# Changes to a minibinder against a DUF3168 protein

The target was a DUF3168 domain-containing protein from Robiginitomaculaceae.

Target sequence: MSGSVNIAAQAEDLARAVHVVLRDNLDIQYALGGTNGEPPRLYDAAPEDPVYPYLTYGAMRSEDISADETPLSSHQITLHLWSRYTGRAEVLSLLSRVAAALDATSLSGVGPLSVRSSNPIYSDVLRAADGRTHHGLLRMSMTTQELEVNL

Starting binder sequence: SSAAEEEERRRVKENTKALMELGIDEKLLEGLNAEHLQNLLDDPEDAGMEQEEFTEFVKRYSAFIERQRKQ

Computed backbone of the complex, before any changes:
Amino acid sequence: MSGSVNIAAQAEDLARAVHVVLRDNLDIQYALGGTNGEPPRLYDAAPEDPVYPYLTYGAMRSEDISADETPLSSHQITLHLWSRYTGRAEVLSLLSRVAAALDATSLSGVGPLSVRSSNPIYSDVLRAADGRTHHGLLRMSMTTQELEVNL
Amino acid sequence: SSAAEEEERRRVKENTKALMELGIDEKLLEGLNAEHLQNLLDDPEDAGMEQEEFTEFVKRYSAFIERQRKQ
């Protein structure tokens, strides 16, 4: 059915695609402890005593941006990197590697969505309240369309 | 004037109020549109930002937006 966009389903599919792309990326695996049969440290909610560095998934906001007869959704996704390396080099490297891993081609290869664009729109490093942890914040903007809509 | 402009003003007012209720000085929010303000609201609770970190985030984000507008 033309013009009908299931935003919740696309958001779910996109979140899964993001996780799969990061989980399977060799640079991310190496940086976040995904070696020797262990999964990389990618969490929805950090464990109580996490090993550093790690990534947590933050806010995700999606909206219908369809124009004319093109059914499109726009998503803003926030990713958090947590590092206790003495300087900022580790968290800056993680931000760069994550942004590079989340390209539209890689994301489109995972699930039913065509990811039309995927761009970092904000990236910065903050100092967490404990004073020891560097908090990297990366916000990505992505545009999606389902590959085959049959109704 | 238009329905879109009225909706934008309403969202700015609502999001500004929400940020002020979270302890942010209104002066730090000057010049931000509704989408910018929503972006500031998306993460503070999920990221566990305490007041000092959140205020720093707001300052850095606002400066980033200002730089983009002057480009």

All structures and binding outcomes described here were predicted by computation, and none was measured.

## Binder helices 2 and 3 and the loop between them

Round 1 combined E35L, N39Y and R60V. Binder Glu35 and Asn39 had made polar contacts with target Arg61, and binder Arg60 a salt bridge with target Asp124. The variant was predicted to bind far worse. It could not be placed reliably, possibly because so much polar pairing disappeared together.

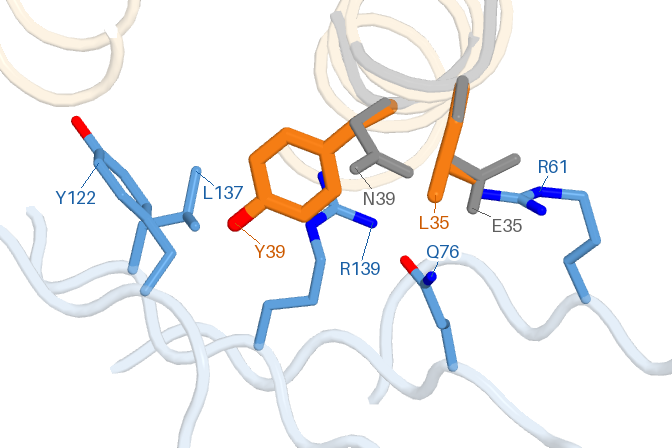
N39Y and E35L overlaid on the parent pose near target Arg61 and Gln76, with old side chains gray, new ones orange and target residues blue. Each close-up shows one of several predicted models, with close polar atoms joined by dashes; the text follows the consensus of the predictions, so the two can differ.

Round 2 made E35T, E53Y and Y61L, replacing residues that had touched target Arg61, His135 and Tyr122, respectively. Predicted binding was greatly reduced. No dependable pose emerged to show which change mattered.

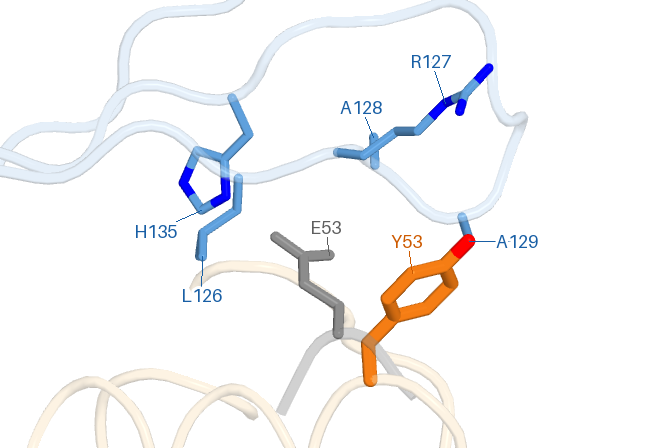
E53Y beside target Leu126 to Ala129 and His135.

Round 3 tried N39Y, D42R and M49I. Binder Asn39 and Asp42 had engaged target Arg61, while Met49 grazed target Leu126. The set was expected to hurt badly. Its contacts were unresolved, though the new arginine may have repelled target Arg61.

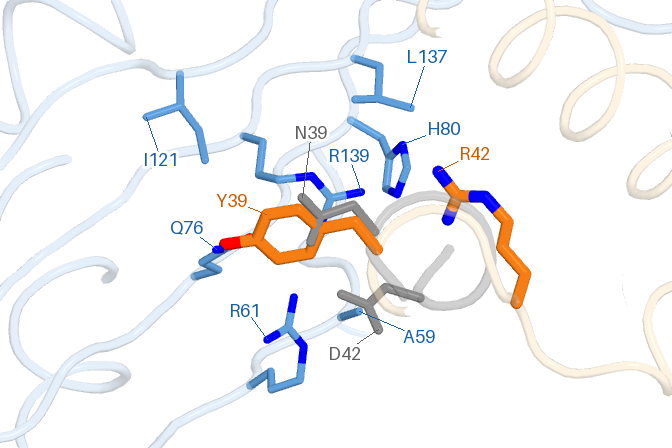
N39Y and D42R overlaid on the parent pose near target Ala59, Arg61 and Arg139.

Round 4 introduced V12I, H36Q and E50T. Of the old residues, only Glu50 in the binder's loop had a steady partner, target Ala129. The changes were predicted to be very harmful. The binder's placement became uncertain, which the original contacts did not explain.

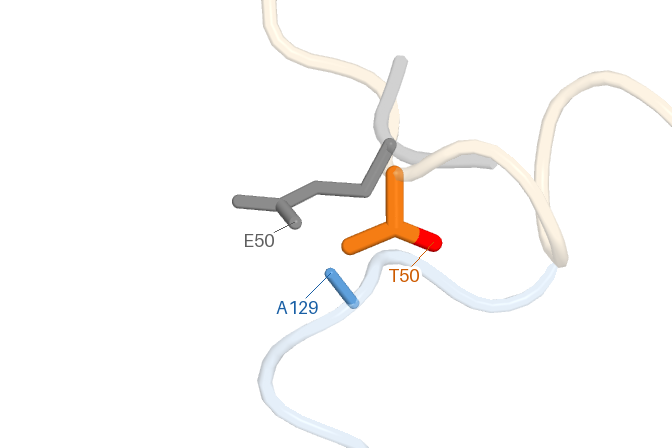
E50T overlaid on the parent pose beside target Ala129.

Round 5 brought M49K, E53K and E56G. Binder Glu53 had hydrogen-bonded to target His135 and rested on target Leu126, which the other two only brushed. Predicted binding fell sharply, with no reliable pose. Added positive charge or a helix-weakening glycine may have contributed.

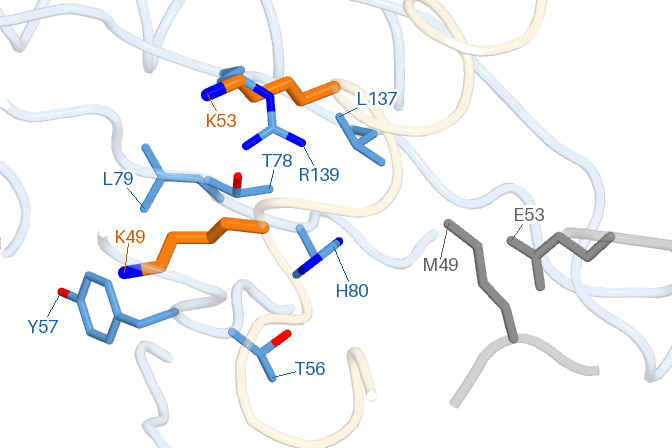
E53K and M49K overlaid on the parent pose, with target His80, Leu137 and Arg139.

Round 6 tested N39Q, D42N and Y61V. The first two positions had engaged target Arg61, and binder Tyr61 had lain against target Tyr122. Much worse binding was predicted. The pose was again uncertain, perhaps because both a salt bridge and an aromatic contact were removed.

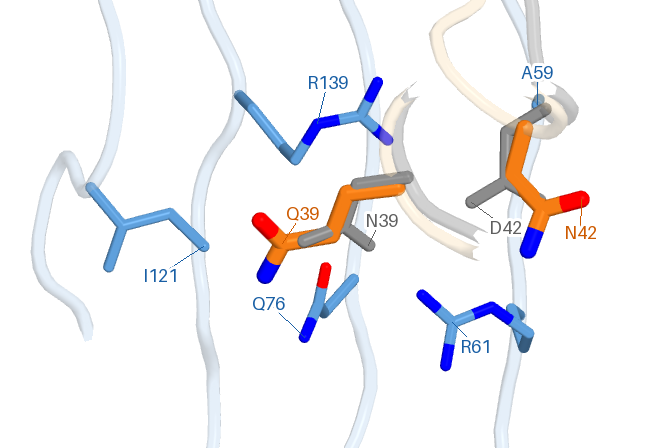
D42N and N39Q overlaid on the parent pose near target Arg61 and Gln76.

Round 7 made D42Q alone, still on the starting sequence. Asp42 in binder helix 2 had touched target Ala59 and formed a salt bridge with Arg61. Predicted binding improved, and the variant became the parent sequence. Gln42 kept the Ala59 contact and hydrogen-bonded to Arg61, while binder Glu35 lost its salt bridge. Binder Asp46 and Ala47 gained contacts with target Ala59 and Trp82, so the benefit may have come from how the helix settled.

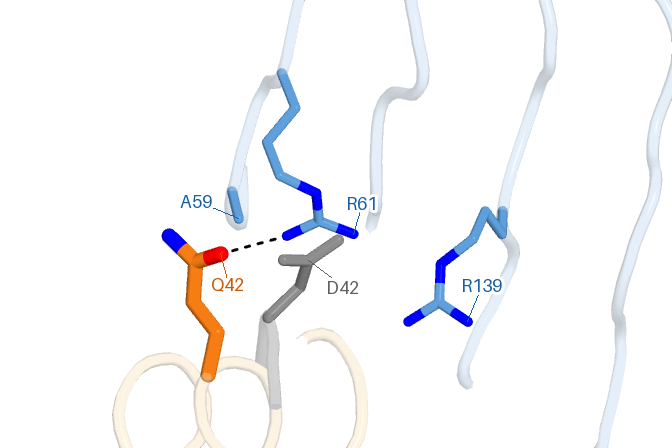
D42Q with target Ala59, Arg61 and Arg139.

## Target Arg61 and the stretch from Tyr122 to Ala129

Round 8 combined E35S, F57H and F64H. Binder Glu35 had hydrogen-bonded to target Gln76. Both phenylalanines had touched target Tyr122, with Phe57 also reaching target Leu126 and Leu137. The set was predicted to be very helpful and was carried forward. Ser35 hydrogen-bonded to target Arg61, His57 retained only Leu126, and His64 stayed on Tyr122. Binder Asp43 and Asp46 gained contacts with target Leu137 and His80. Smaller side chains may have allowed a closer fit, though no single change could be credited.

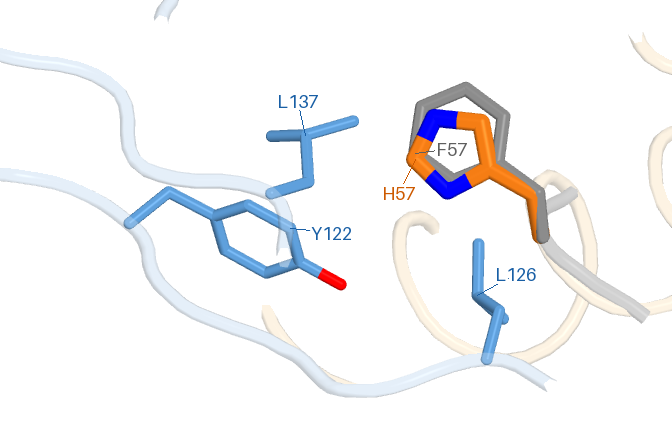
F57H with target Tyr122, Leu126 and Leu137.

Round 9 introduced P44R, Q51N and E53Y. Only binder Glu53 had steady contacts, with target Leu126 and His135. The variant was predicted to bind better and became the parent sequence. Tyr53 kept the His135 hydrogen bond and lay along target Leu126 to Ala129, while Arg44 and Asn51 found no lasting partner. Binder Asp46 gained a hydrogen bond to target His80. The ring's wider coverage plausibly helped, although it had not rescued the combination in round 2.

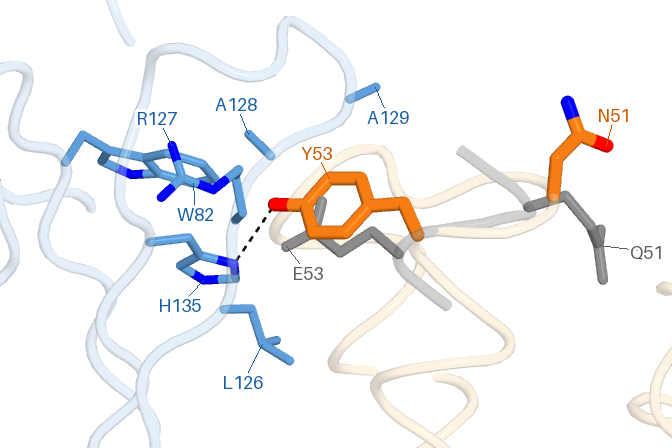
E53Y and Q51N with target Trp82, Leu126 to Ala129 and His135.

## Target Arg139, Asp124 and Arg61

Round 10 tried D43S, R60H and H64R. Binder Asp43 and Arg60 had formed salt bridges with target Arg139 and Asp124, and His64 had touched target Tyr122. Predicted binding was greatly reduced. The binder shifted, with Ser43 meeting Tyr122, Arg64 pairing with Asp124 and His60 grazing target Arg88. Hydrogen bonds to target Arg61 were lost, suggesting that the original salt bridges had kept the helices aligned.

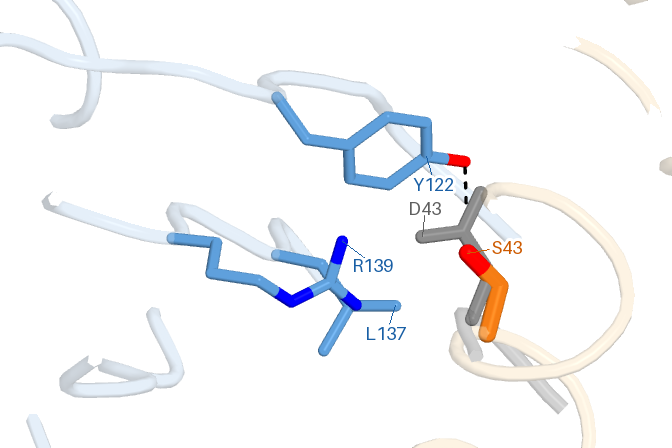
D43S near target Tyr122, Leu137 and Arg139, with the parent overlaid on the variant's pose.

Round 11 made N39I, Q42W and Y61W. Binder Asn39 and Gln42 had hydrogen-bonded to target Arg61, and binder Tyr61 had touched target Tyr122. These changes were expected to hurt. Both tryptophans kept the earlier packing, and Trp61 also reached target Arg139, but Ile39 made little contact. Bulk apparently did not replace the lost hydrogen bonds.

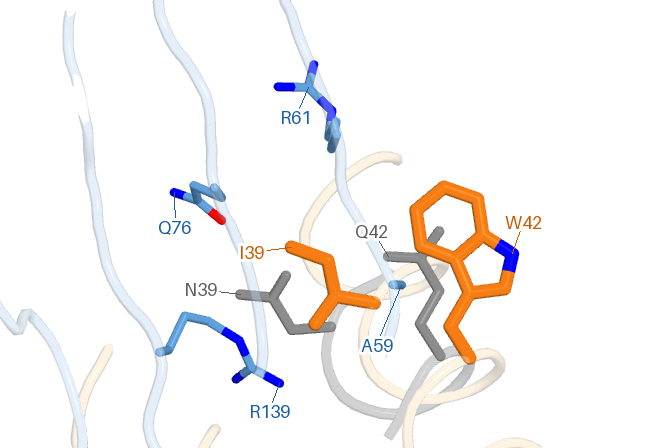
Q42W and N39I with target Ala59, Arg61, Gln76 and Arg139.

Round 12 tested S35A, Q42D and F54L. Binder Ser35 and Gln42 had hydrogen-bonded to target Arg61, while Phe54 had no steady target contact. The set was predicted to be harmless but brought no gain and was not kept. Ala35 only brushed Arg61 and Asp42 formed a salt bridge with it, suggesting that the serine's bond was dispensable.

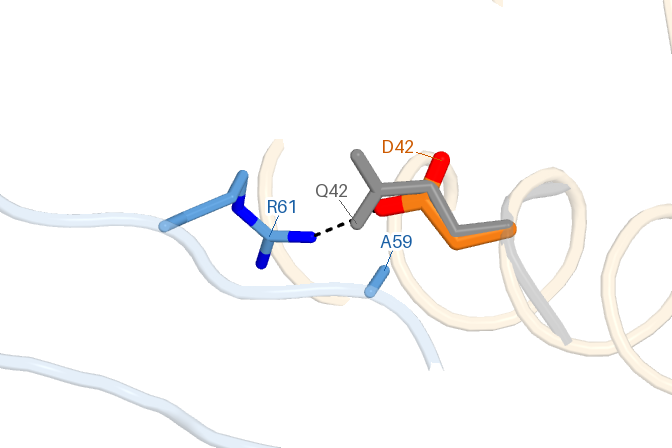
Q42D with target Ala59 and Arg61.

Round 13 brought D43N, Y53F and R60H, at positions that had bonded to target Arg139, His135 and Asp124, respectively. The variant was predicted to bind far worse and had no trustworthy pose. As in round 10, both salt-bridging residues were replaced, so the missing tyrosine hydroxyl could not be singled out.

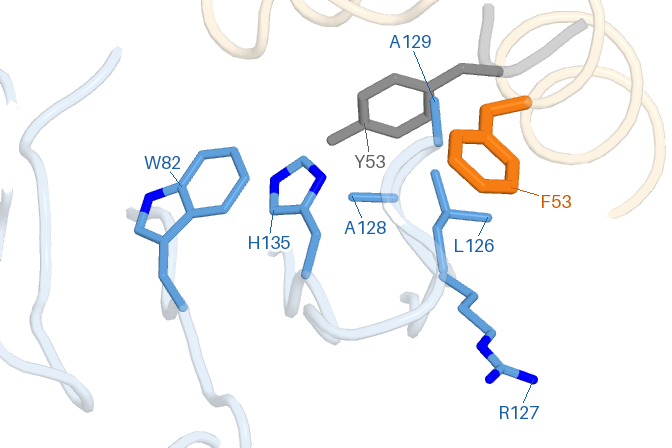
Y53F with target Trp82, Leu126 and His135.

Round 14 combined N39V, D43T and R60K. Binder Asn39 had hydrogen-bonded to target Arg61 and Gln76, while the other two had paired with target Arg139 and Asp124. Predicted binding dropped steeply. Lys60 preserved the Asp124 salt bridge, but Val39 merely rested against Arg139, and Thr43 offered it a hydrogen bond without a charge. The helix 2 changes therefore seemed the likelier cause.

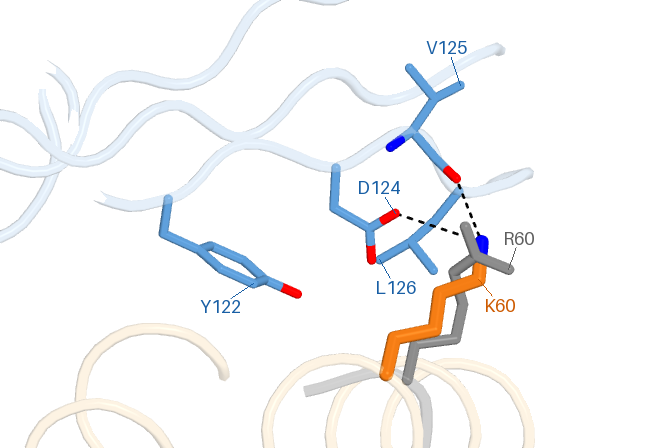
R60K with target Tyr122, Asp124, Val125 and Leu126.

## Binder positions 35, 53 and 42

Round 15 made S35D, replacing a serine that had hydrogen-bonded to target Arg61. Predicted binding was essentially unchanged, and the parent sequence stayed. Asp35 scarcely reached the arginine, which may explain why its charge added nothing.

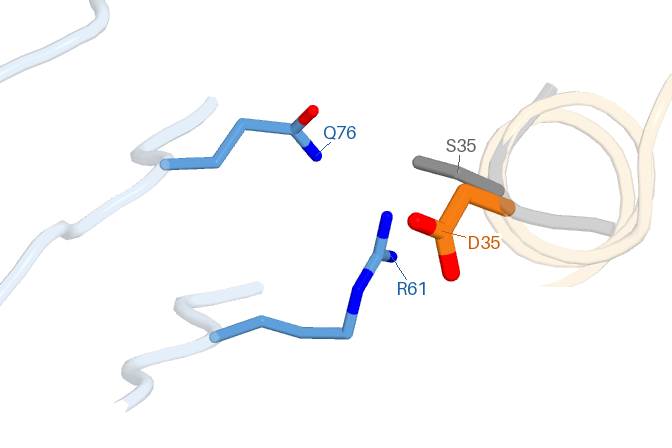
S35D with target Arg61 and Gln76.

Round 16 tried Y53R, where the tyrosine had covered target Leu126 to Ala129 and bonded to His135. The change was expected neither to help nor to hurt, and was not kept. Arg53 retained Leu126, Ala128 and the His135 bond, while binder Glu50 regained target Ala129. A long, hydrogen-bonding side chain could apparently stand in for the ring.

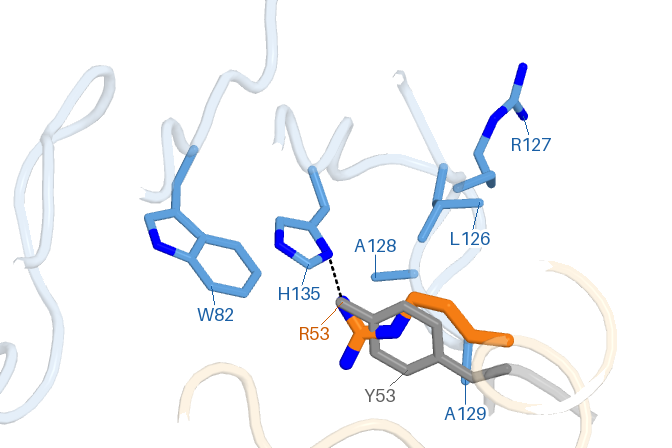
Y53R with target Leu126 to Ala129 and His135.

Round 17 tested Q42D alone. Binder Gln42 had touched target Ala59 and hydrogen-bonded to Arg61. Predicted binding stayed about level, and glutamine was retained. Asp42 touched Ala59 and restored the salt bridge, so glutamine's advantage in round 7 seemed to depend on the surrounding sequence.

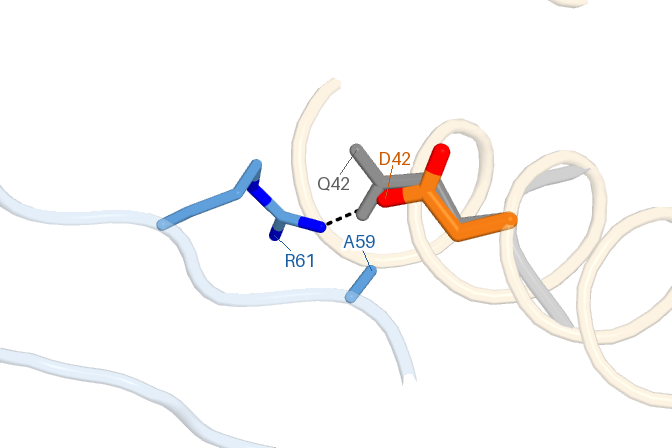
Q42D beside target Ala59 and Arg61.

## Around target Leu137 and Arg139

Round 18 introduced D43L, Y53L and H64W. The old residues had bonded to target Arg139, bonded to His135 and touched Tyr122, respectively. The set was predicted to be very harmful. Leu43 kept contact with target Leu137, Leu53 met target Trp82, Leu126 and His135, and Trp64 stayed on Tyr122. This packing probably could not offset the lost salt bridge and hydrogen bond.

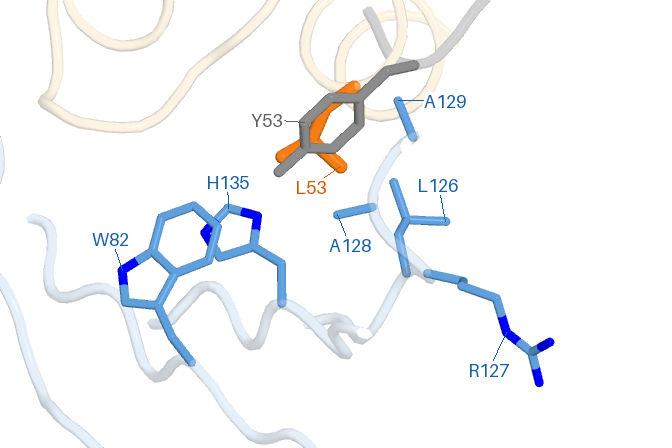
Y53L with target Trp82, Leu126 and His135.

Round 19 made Q38D, N39Y and D43W. Binder Gln38 and Asn39 had contacted target Arg61, and Asp43 had paired with target Arg139. Far worse binding was predicted, and no clear pose emerged. Large rings may have crowded this polar patch while depriving Arg139 of its partner.

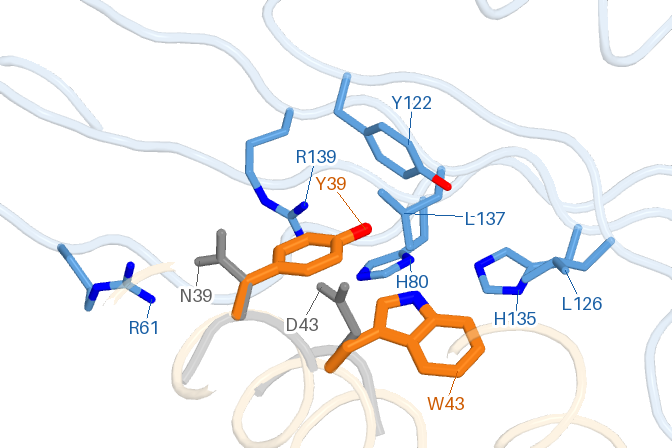
N39Y and D43W overlaid on the parent pose near target Arg61, Leu137 and Arg139.

## The whole interface

The best design came from round 9 and was predicted to bind far better than the start. It carried E35S, D42Q, P44R, Q51N, E53Y, F57H and F64H.

Final binder sequence: SSAAEEEERRRVKENTKALMELGIDEKLLEGLNASHLQNLLQDREDAGMENEYFTEHVKRYSAHIERQRKQ

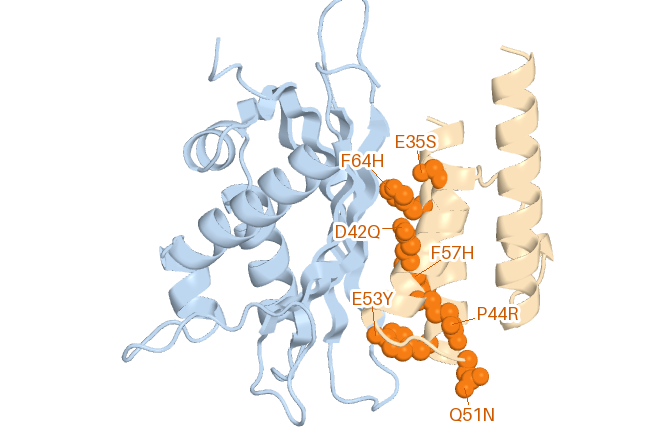
The final complex, with the target pale blue, the binder pale orange and side chains that differ from the start as orange spheres.

The predictions favored a polar face on binder helix 2: Asn39 bonding to target Arg61 and Gln76, Asp43 pairing with target Arg139, and Asp46 bonding to target Ala59 and His80. In the final background, position 42 accepted glutamine or aspartate, and position 35 accepted serine, alanine or aspartate.

On binder helix 3, they favored tyrosine or arginine at 53, able to lie on target Leu126 and bond to His135. The best design also placed His57 on target Leu126, a positive side chain at 60 opposite target Asp124, and the rings of Tyr61 and His64 against target Tyr122.

The predictions argued against trading polar contacts for hydrophobic bulk. Every variant that replaced binder Asn39, Asp43, Arg60 or Tyr61 was predicted to bind worse, although none of these residues was changed alone.